Substitutions in a minibinder against a Pseudacidovorax alanine acetyltransferase

A tryptophan set in a loop, between a serine and a proline, is the most distinctive residue of this site on the alanine acetyltransferase from Pseudacidovorax. The binder is a helical miniprotein of 94 residues. Every structure here is computed, and every statement about binding is a prediction drawn from a modelled interface, not a measurement.

Target sequence, possibly one domain of the protein: MHLEGSCHCGRVRFSVESTEPVPFMRCYCSICRKTAGTGGYAINLGADKRTFTLHSGQDDLRVYRAMLDGKESSGQRHFCGHCGTALWLYDDSWPELIHPHAGAIDTPLPVPPDHVHMMLDSKAPWVQVEGQPDDARFEHYPQESLAQWHRRHGL

Starting binder: QNLLFELLEEVAEEYPDDAHSLFMGFMYGPIDPEEIFERRGLEFARRYFEGRAEDPSIRELLERLSPESAERFRRRLRLLYEVYRRVSERRARQ

The two are predicted to dock like this:
């Protein structure tokens, strides 16, 4: 599936291919909650880095790397320096992957039948985990991969 | 609780600097972990993980990384294979 994304001010525009932009992986960790979402979580999509194209806004891009236990983490969180829009996460530990935020995608996304909720042990106390009864819910890392989720849904 | 994830946690505890990357590799990895055990076997897992870095499209990406980043990627592949090897051993003892 071809995805097109942008920041709110329109300076940064990009495109990327995602074979299946589902499930929505809702991450409630403090880094995602603070850098990408006011609703208490971020939705990080899976996409193919080899197909990623930046169409505009190179000079407006900024990168944030969280410090974990006094050490700079490998996750590169890209955002627009003009409007603050969180755009994608890239980690060179898996150089073939890139993770655009669902909120930055302009292409109509499919509505998945259920969601995955992860890092619930880091959820802010005022956030309610909303979803279907059969949504997968994990206190920390998911115990089910995207590939396993796709298989259960015939994808 | 599934055996694969239990052994993933075990390896992550032994290699704490690689723990996050191992879990991300499990979550977003392109191959279904159960397919390895039900259809392909341990030799396929070895060829996949140890040979992944030699795939032409992956190799092109790795050439853009620092030597340290490329080595981290190769190490994570070896550790993921180690997880599968441990599952195979545990199942054989049962």
């Amino acid at each position: 599936m071809h995805l097109e994304g942008s920041c709110h001010c329109g300076r940064v525009r990009f495109s990327v291919e995602s074979t299946e932009p589902v499930p929505f992986m809702r991450c409630y960790c403090s880094i995602c909650r603070k850098t990408a979402g006011t609703g208490g979580y971020a939705i990080n999509l899976g996409a193919d880095k080899r197909t990623f194209t930046l169409h505009s806004g190179q000079d407006d891009l900024r990168v944030y790397r969280a410090m974990l236990d006094g050490k700079e983490s490998s996750g590169q969180r890209h955002f627009c320096g003009h409007c603050g829009t969180a755009l994608w996460l890239y980690d060179d530990s898996w150089p073939e992957l890139i993770h655009p935020h669902a909120g930055a995608i302009d292409t109509p996304l499919p509505v998945p039948p259920d969601h995955v909720h992860m890092m619930l042990d880091s959820k802010a106390p005022w956030v309610q985990v909303e979803g279907q009864p059969d949504d997968a819910r994990f206190e920390h890392y998911p115990q089910e991969s995207l590939a396993q989720w796709h298989r259960r849904h015939g994808l | 609780q599934n055996l694969l994830f239990e052994l993933l946690e075990e390896v992550a505890e032994e290699y704490p600097d690689d723990a996050h990357s191992l879990f991300m590799g499990f979550m977003y990895g392109p191959i279904d972990p159960e397919e390895i055990f039900e259809r392909r076997g341990l030799e396929f897992a070895r060829r996949y993980f140890e040979g992944r870095a030699e795939d032409p499209s992956i190799r092109e990406l790795l050439e853009r990384l620092s030597p340290e980043s490329a080595e981290r990627f190769r190490r994570r592949l070896r550790l993921l294979y180690e997880v599968y090897r441990r599952v195979s051993e545990r199942r054989a003892r049962q």

The binder's later helices surround that tryptophan, Trp94, and its neighbours from Asp92 to Glu96. Its second helix runs along the target stretch from Tyr141 to Leu146, and the following loop and helix reach the target's Gln148 and Arg151. Each step is made on the working design, the best so far, and compared with it.

Step 1 changes Glu38 to Lys and Leu61 to Phe, and the modelled interface deteriorates. Position 38, in helix 3, has no steady target contact with either charge. Leu61, in helix 5, lies against the target's Arg50, Pro95 and Glu96, whereas Phe keeps only Pro95. A rigid ring may suit this spot less well, though the charge reversal could also contribute. Neither substitution is kept.

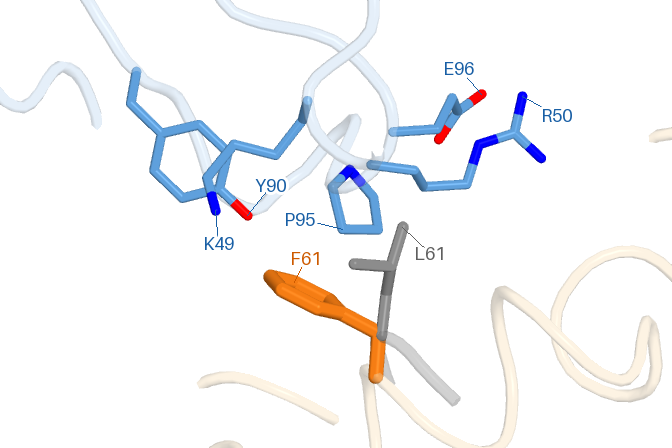
Leu61 to Phe near the target's Arg50, Pro95 and Glu96, with the old side chain gray, the new one orange and target residues blue. Here and below, any dashes link polar atoms that lie close in one sampled model; only those that persist from model to model count as bonds in the text.

Step 2, Phe73 to Asn, leaves the modelled interaction about the same. In helix 6, Phe73 rests against the target's Trp94 and Pro95, while Asn instead hydrogen bonds to the backbone of Ser93. The polar contact may offset the lost nonpolar one. The working design retains Phe73.

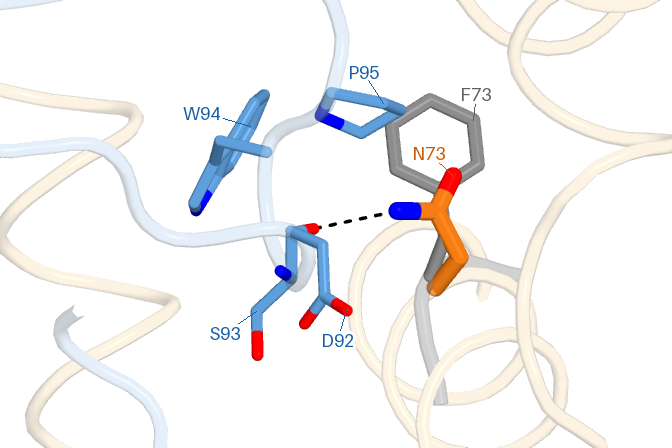
Phe73 to Asn beside the target's Ser93, Trp94 and Pro95.

In step 3, Asp32 to Ser, the modelled interface holds roughly level. This loop residue gives up a salt bridge with the target's Arg151 and touches Ala147. Elsewhere, the binder's Ser21 loses its backbone hydrogen bond to Trp94, and its Arg72 loses a salt bridge with Asp92. These links seem dispensable here, perhaps because water competes for them. Asp32 stays.

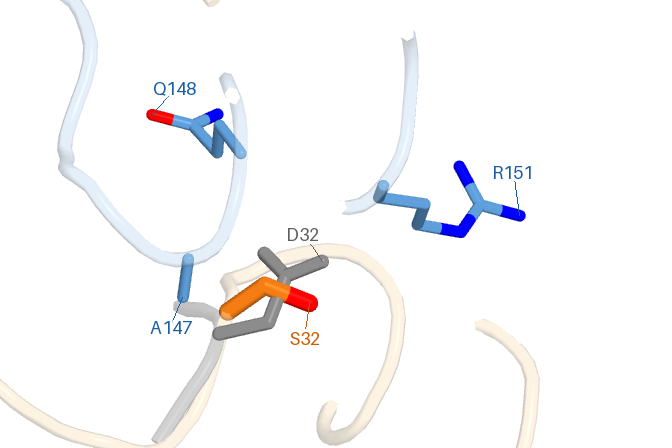
Asp32 to Ser with the target's Ala147, Gln148 and Arg151.

Step 4 takes Pro33 to Leu, with little change in the modelled interaction. Pro33, at the start of helix 3, touches the target's Gln148, but Leu finds no steady partner. In possible compensation, the binder's Glu34 hydrogen bonds to Gln148, and its Tyr28 reaches Met25 and hydrogen bonds to the backbone of Asn44. The substitution is set aside.

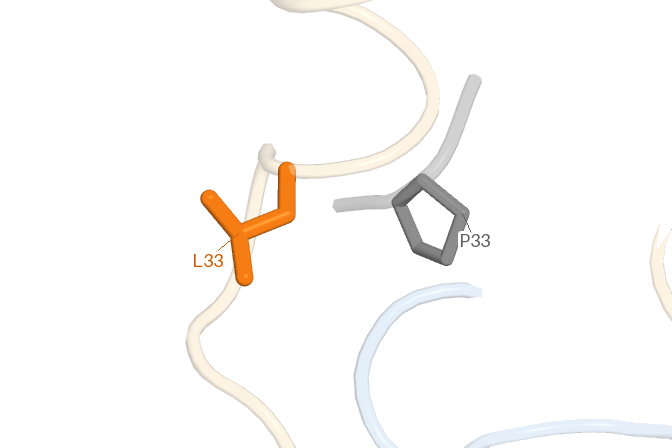
Pro33 to Leu, with the old binder laid onto the new pose and no target residue near enough to draw.

With Asp32 to Leu in step 5, the modelled interface is essentially unchanged. The salt bridge with the target's Arg151 disappears and Leu makes no lasting contact, while the binder's Tyr28 picks up Met25. Since both a small polar and a larger nonpolar replacement are tolerated, the charge at 32 probably contributes little. The starting sequence remains the working design.

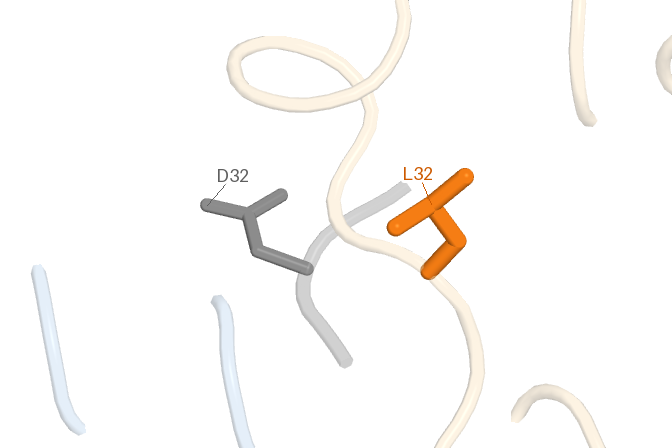
Asp32 to Leu, with the old binder overlaid on the new pose and no target residue within drawing range.

Step 6 changes Met27 to Val, and the modelled interaction gets stronger. Met27, in helix 2, touches the target's Met118 and Pro142 and forms a backbone-to-backbone hydrogen bond with Leu146. Val lets go of Met118 but keeps the rest, and the binder's Met24 now meets Tyr141. A compact side chain plausibly lets the helix settle better against this stretch. Val27 enters the working design.

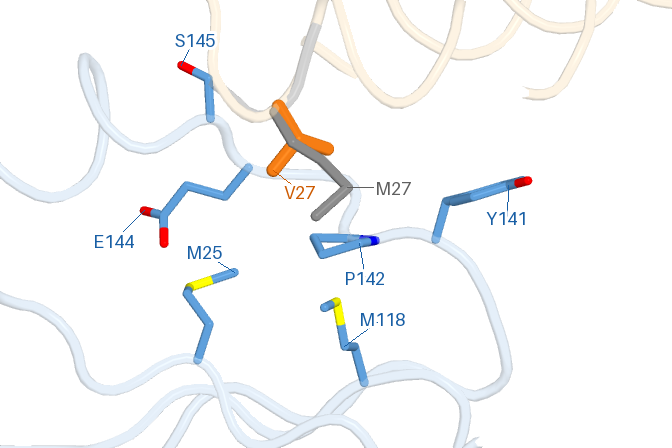
Met27 to Val among the target's Met25, Met118, Tyr141 and Pro142.

Step 7 pairs Phe26 to Tyr with Phe73 to Ile, and the modelled interaction gets weaker. Phe26, in helix 2, spans the target's Gln143, Glu144 and Ser145; Tyr touches only Gln143, hydrogen bonding to its backbone. Ile73 keeps Pro95 but trades Trp94 for Ser93. The binder's Asp32 and Pro33 gain contacts, while Met24 leaves Tyr141 and Glu34 loses its salt bridge with Arg151. The cost cannot be assigned to either substitution, and both are dropped.

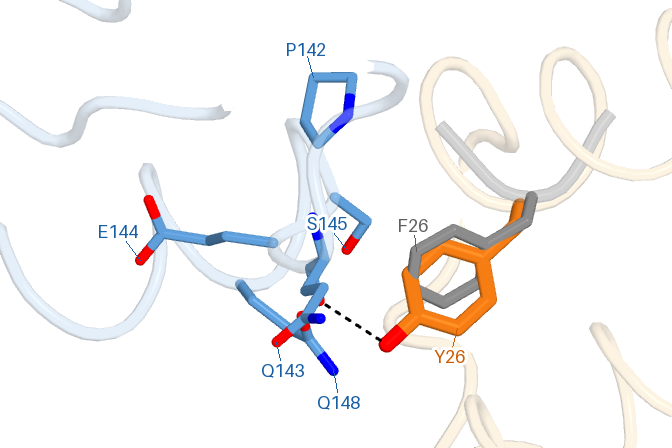
Phe26 to Tyr alongside the target's Gln143, Glu144 and Ser145.

The substitution in step 8 is Ser69 to Tyr, and the modelled interface deteriorates. Ser69, in helix 6, hydrogen bonds to the target's Asp92. Tyr replaces that bond with side-chain contact against the target's Asp92 and Ser74, and the binder's Arg72–Asp92 salt bridge and Met24–Tyr141 contact are lost. The ring may be too bulky beside this loop. Ser69 is retained.

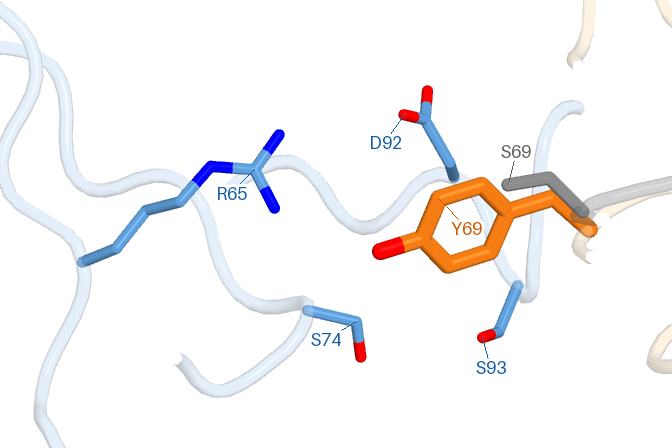
Ser69 to Tyr near the target's Ser74, Asp92 and Ser93.

Step 9 combines Ala19 to Lys with Glu34 to Phe, and the modelled interface improves. Position 19, in helix 2, has no steady target contact before or after. In helix 3, Phe34 gives up the glutamate's salt bridge but still lies against the target's Arg151, and the binder's Asp32 gains Ala147. Aromatic rings can pair well with arginine, although the more positive overall charge could also matter. The two effects are not separated, and both substitutions are carried forward.

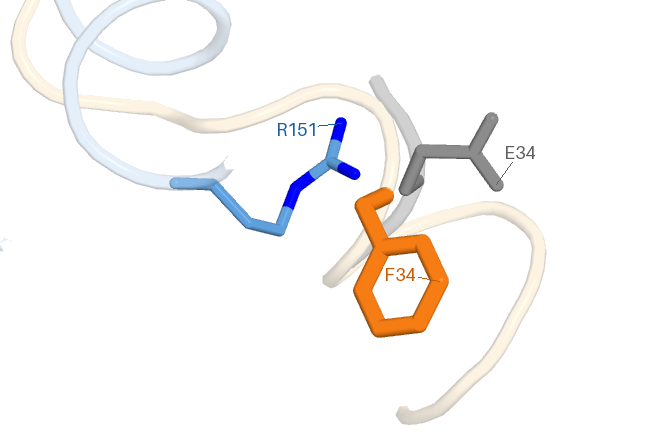
Glu34 to Phe next to the target's Arg151.

In step 10, Tyr28 to Ala, the modelled interaction gets much weaker. From helix 2, Tyr28 nestles among the target's Met25, His99 and Leu146. Ala only grazes Leu97, His99 and Leu146, and the binder's Ser21 loses its backbone hydrogen bond to Trp94. Removing the ring probably leaves a largely nonpolar recess unfilled. Tyr28 stays.

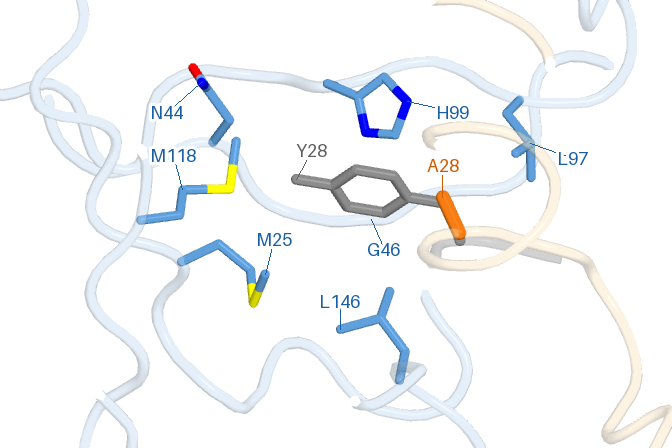
Tyr28 to Ala among the target's Met25, Leu97, His99 and Leu146.

Step 11 takes Val27 to Phe, and the modelled interface deteriorates. Phe preserves the contact with the target's Pro142 and the backbone bond to Leu146, and its ring adds Met25, Glu144, Ser145 and Leu146. However, the bond from the binder's Ser21 to Trp94 goes. The wider contact may reflect crowding that displaces helix 2, so touching more residues need not mean fitting better. The working design keeps Val27.

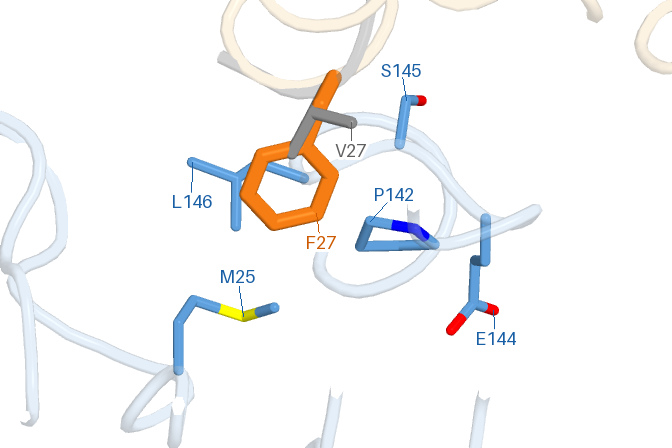
Val27 to Phe with the target's Met25, Pro142, Glu144, Ser145 and Leu146.

With Val27 to Tyr in step 12, the modelled interface deteriorates sharply. Tyr reaches the same target residues as Phe and keeps the backbone bond. Its binder neighbours lose ground, Phe26 leaving Gln143 and Glu144, and Tyr28 leaving Met25. Together with the Met and Phe results, this suggests a tight space that suits a small side chain. Tyr27 is discarded.

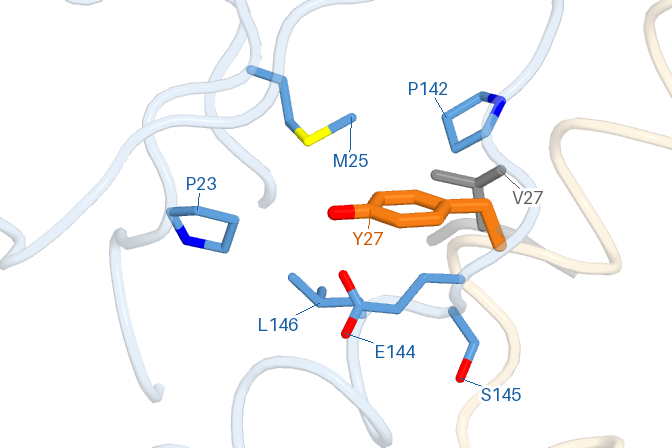
Val27 to Tyr beside the target's Met25, Pro142, Ser145 and Leu146.

Step 13 changes Phe23 to Val and Tyr28 to His, and the modelled interaction gets far weaker. Val23, in helix 2, still touches the target's Tyr141. His28 keeps His99 and Leu146 but no longer reaches Met25, and the binder's Phe26 slips off Gln143 and Glu144. Both replacements are smaller and may fill their places poorly, though their shares are unknown. Neither is adopted.

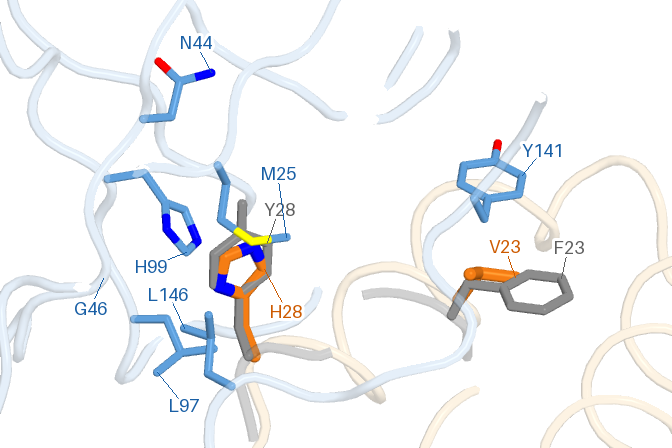
Tyr28 to His and Phe23 to Val, with the target's Met25, His99, Tyr141 and Leu146.

In step 14, Leu65 to Arg, the modelled interface deteriorates greatly. Leu65, in the loop before helix 6, rests on the target's Pro95. Arg keeps that contact and adds a salt bridge with Glu96, but distant contacts rearrange. The binder's Tyr28 exchanges Met25 for Trp94, Ser21 and Asp32 lose contacts, and Gln1 and Lys19 gain them. A charge in this nonpolar position may shift the whole binder at a cost the salt bridge cannot repay. Leu65 remains.

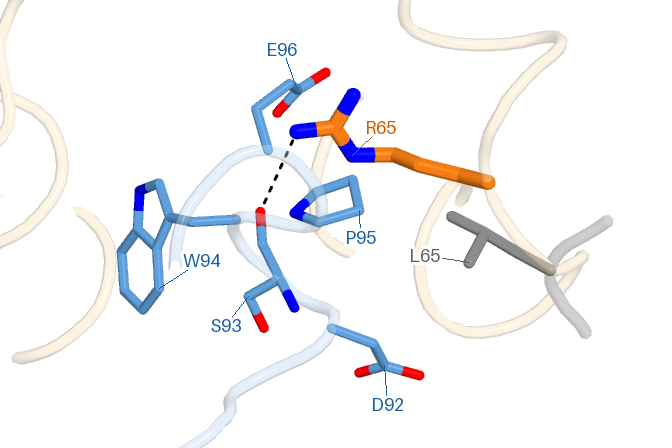
Leu65 to Arg near the target's Trp94, Pro95 and Glu96, with the old binder laid onto the new pose.

Step 15 is Tyr28 to Phe, and the modelled interaction becomes much weaker. The ring still meets the target's Met25, His99 and Leu146, while the binder's Asp32 and Phe34 lose side-chain contact with Arg151, and Pro33 with Gln148. The contacts at position 28 do not explain so large a drop. The hydroxyl appears to matter, perhaps through the bond to the target's Asn44 backbone seen in step 4, though that is not a steady contact in the working design. Tyr28 is kept.

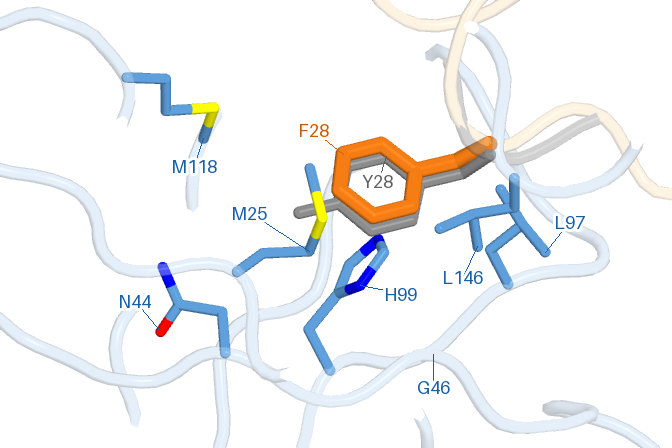
Tyr28 to Phe among the target's Met25, Asn44, His99 and Leu146.

Step 16 joins His20 to Ile with Phe26 to Asn, and the modelled interface deteriorates severely. Beforehand, His20 in helix 2 both touches and hydrogen bonds to the target's Tyr141, and Phe26 covers Gln143 to Ser145. The variant cannot be placed reliably on the target, so its contacts are unknown. Ile cannot make the histidine's side-chain hydrogen bond and Asn tends to destabilize helices, so either could be responsible. Both are left out.

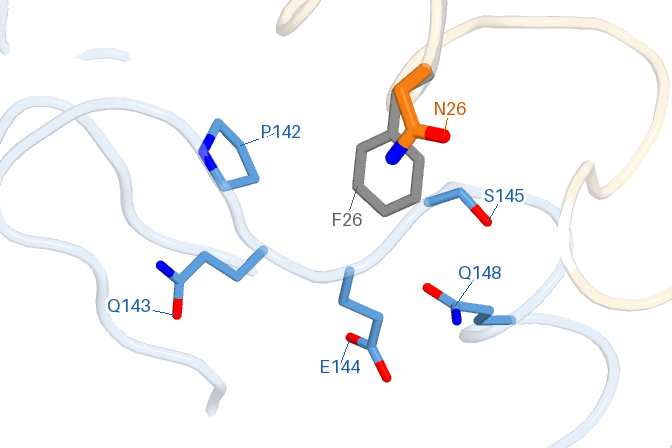
Phe26 to Asn with the target's Gln143, Glu144 and Ser145.

Step 17 changes Phe26 to Met, and the modelled interaction gets stronger. Where Phe lies along the target's Gln143, Glu144 and Ser145, Met only brushes Ser145. The binder's Phe5 gains Glu144 and Lys19 reaches Tyr141, while Asp32 sits less closely against Arg151. A flexible, helix-friendly side chain may make room for its neighbours along this polar stretch. Met26 joins the working design.

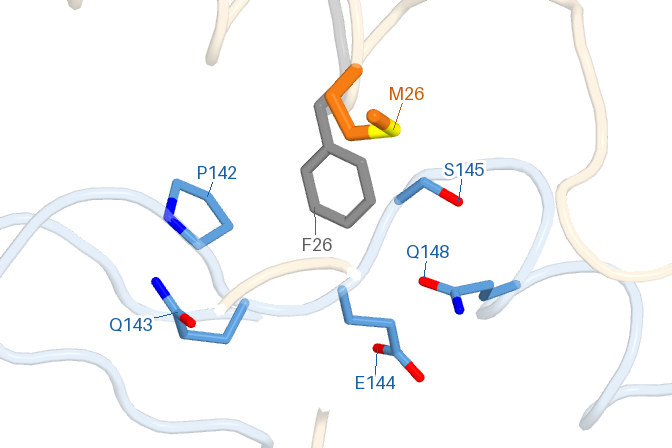
Phe26 to Met along the target's Gln143, Glu144 and Ser145.

In step 18, Arg76 to Glu, the modelled interaction gets far weaker. Arg76, in helix 6, lies against the target's Ser93 and hydrogen bonds to it, whereas Glu merely skims Trp94. The binder's Ser21, Asp32 and Pro33 also lose their contacts with Trp94, Ala147 and Gln148, respectively. The shorter, negative side chain is probably ill suited to a loop bearing Asp91, Asp92 and Glu96. Arg76 stays.

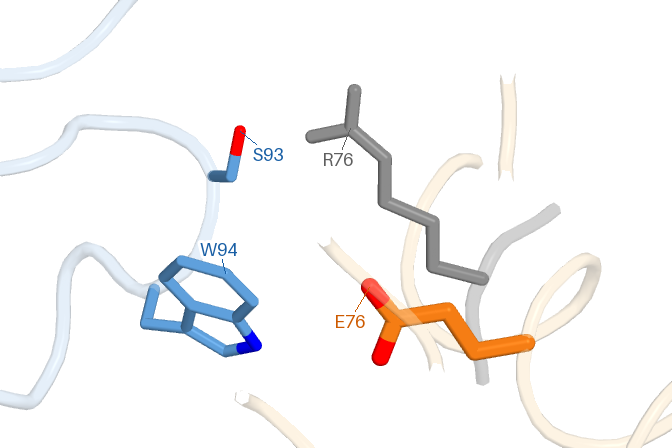
Arg76 to Glu beside the target's Ser93 and Trp94.

The best design overall is that of step 17, carrying Ala19 to Lys, Phe26 to Met, Met27 to Val and Glu34 to Phe. Its modelled interaction is far stronger than the starting binder's, and its interface is predicted with confidence.

Final binder: QNLLFELLEEVAEEYPDDKHSLFMGMVYGPIDPFEIFERRGLEFARRYFEGRAEDPSIRELLERLSPESAERFRRRLRLLYEVYRRVSERRARQ

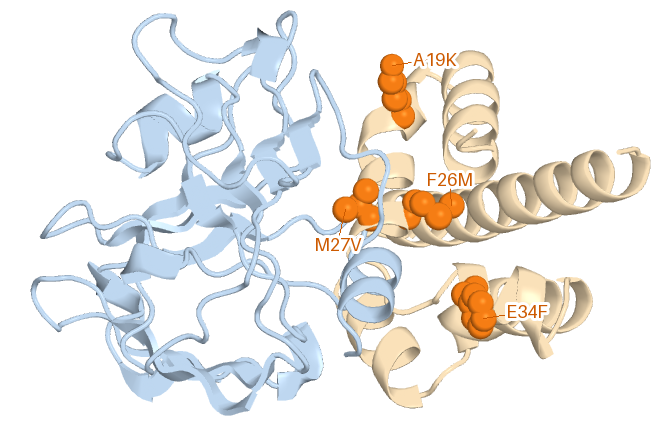
The whole final complex, with the target pale blue, the binder pale orange and side chains that differ from the start as orange spheres.

Along helix 2, the predictions favor tyrosine at binder position 28, complete with its hydroxyl, against the target's Met25, His99 and Leu146. They favor compact Val at 27, beside Pro142 and backbone-bonded to Leu146, and Met over Phe at 26. The binder's His20 and Phe23 flank the target's Tyr141, though neither is tested alone. Phe34 against the target's Arg151 is favored together with Lys19, while positions 32 and 33 appear tolerant.

At the target's Trp94 loop, the predictions favor small, polar Ser at binder position 69, Arg at 76 to reach Ser93, and nonpolar Leu at 65 against Pro95. Leu61, Phe73, Leu77 and Leu80 complete the binder's nonpolar cover of Trp94 and Pro95, although 73 also accepts Asn. The changes to avoid, by these predictions, are aromatic bulk at 27 or 69, a smaller or hydroxyl-free side chain at 28, arginine at 65 and an acid at 76.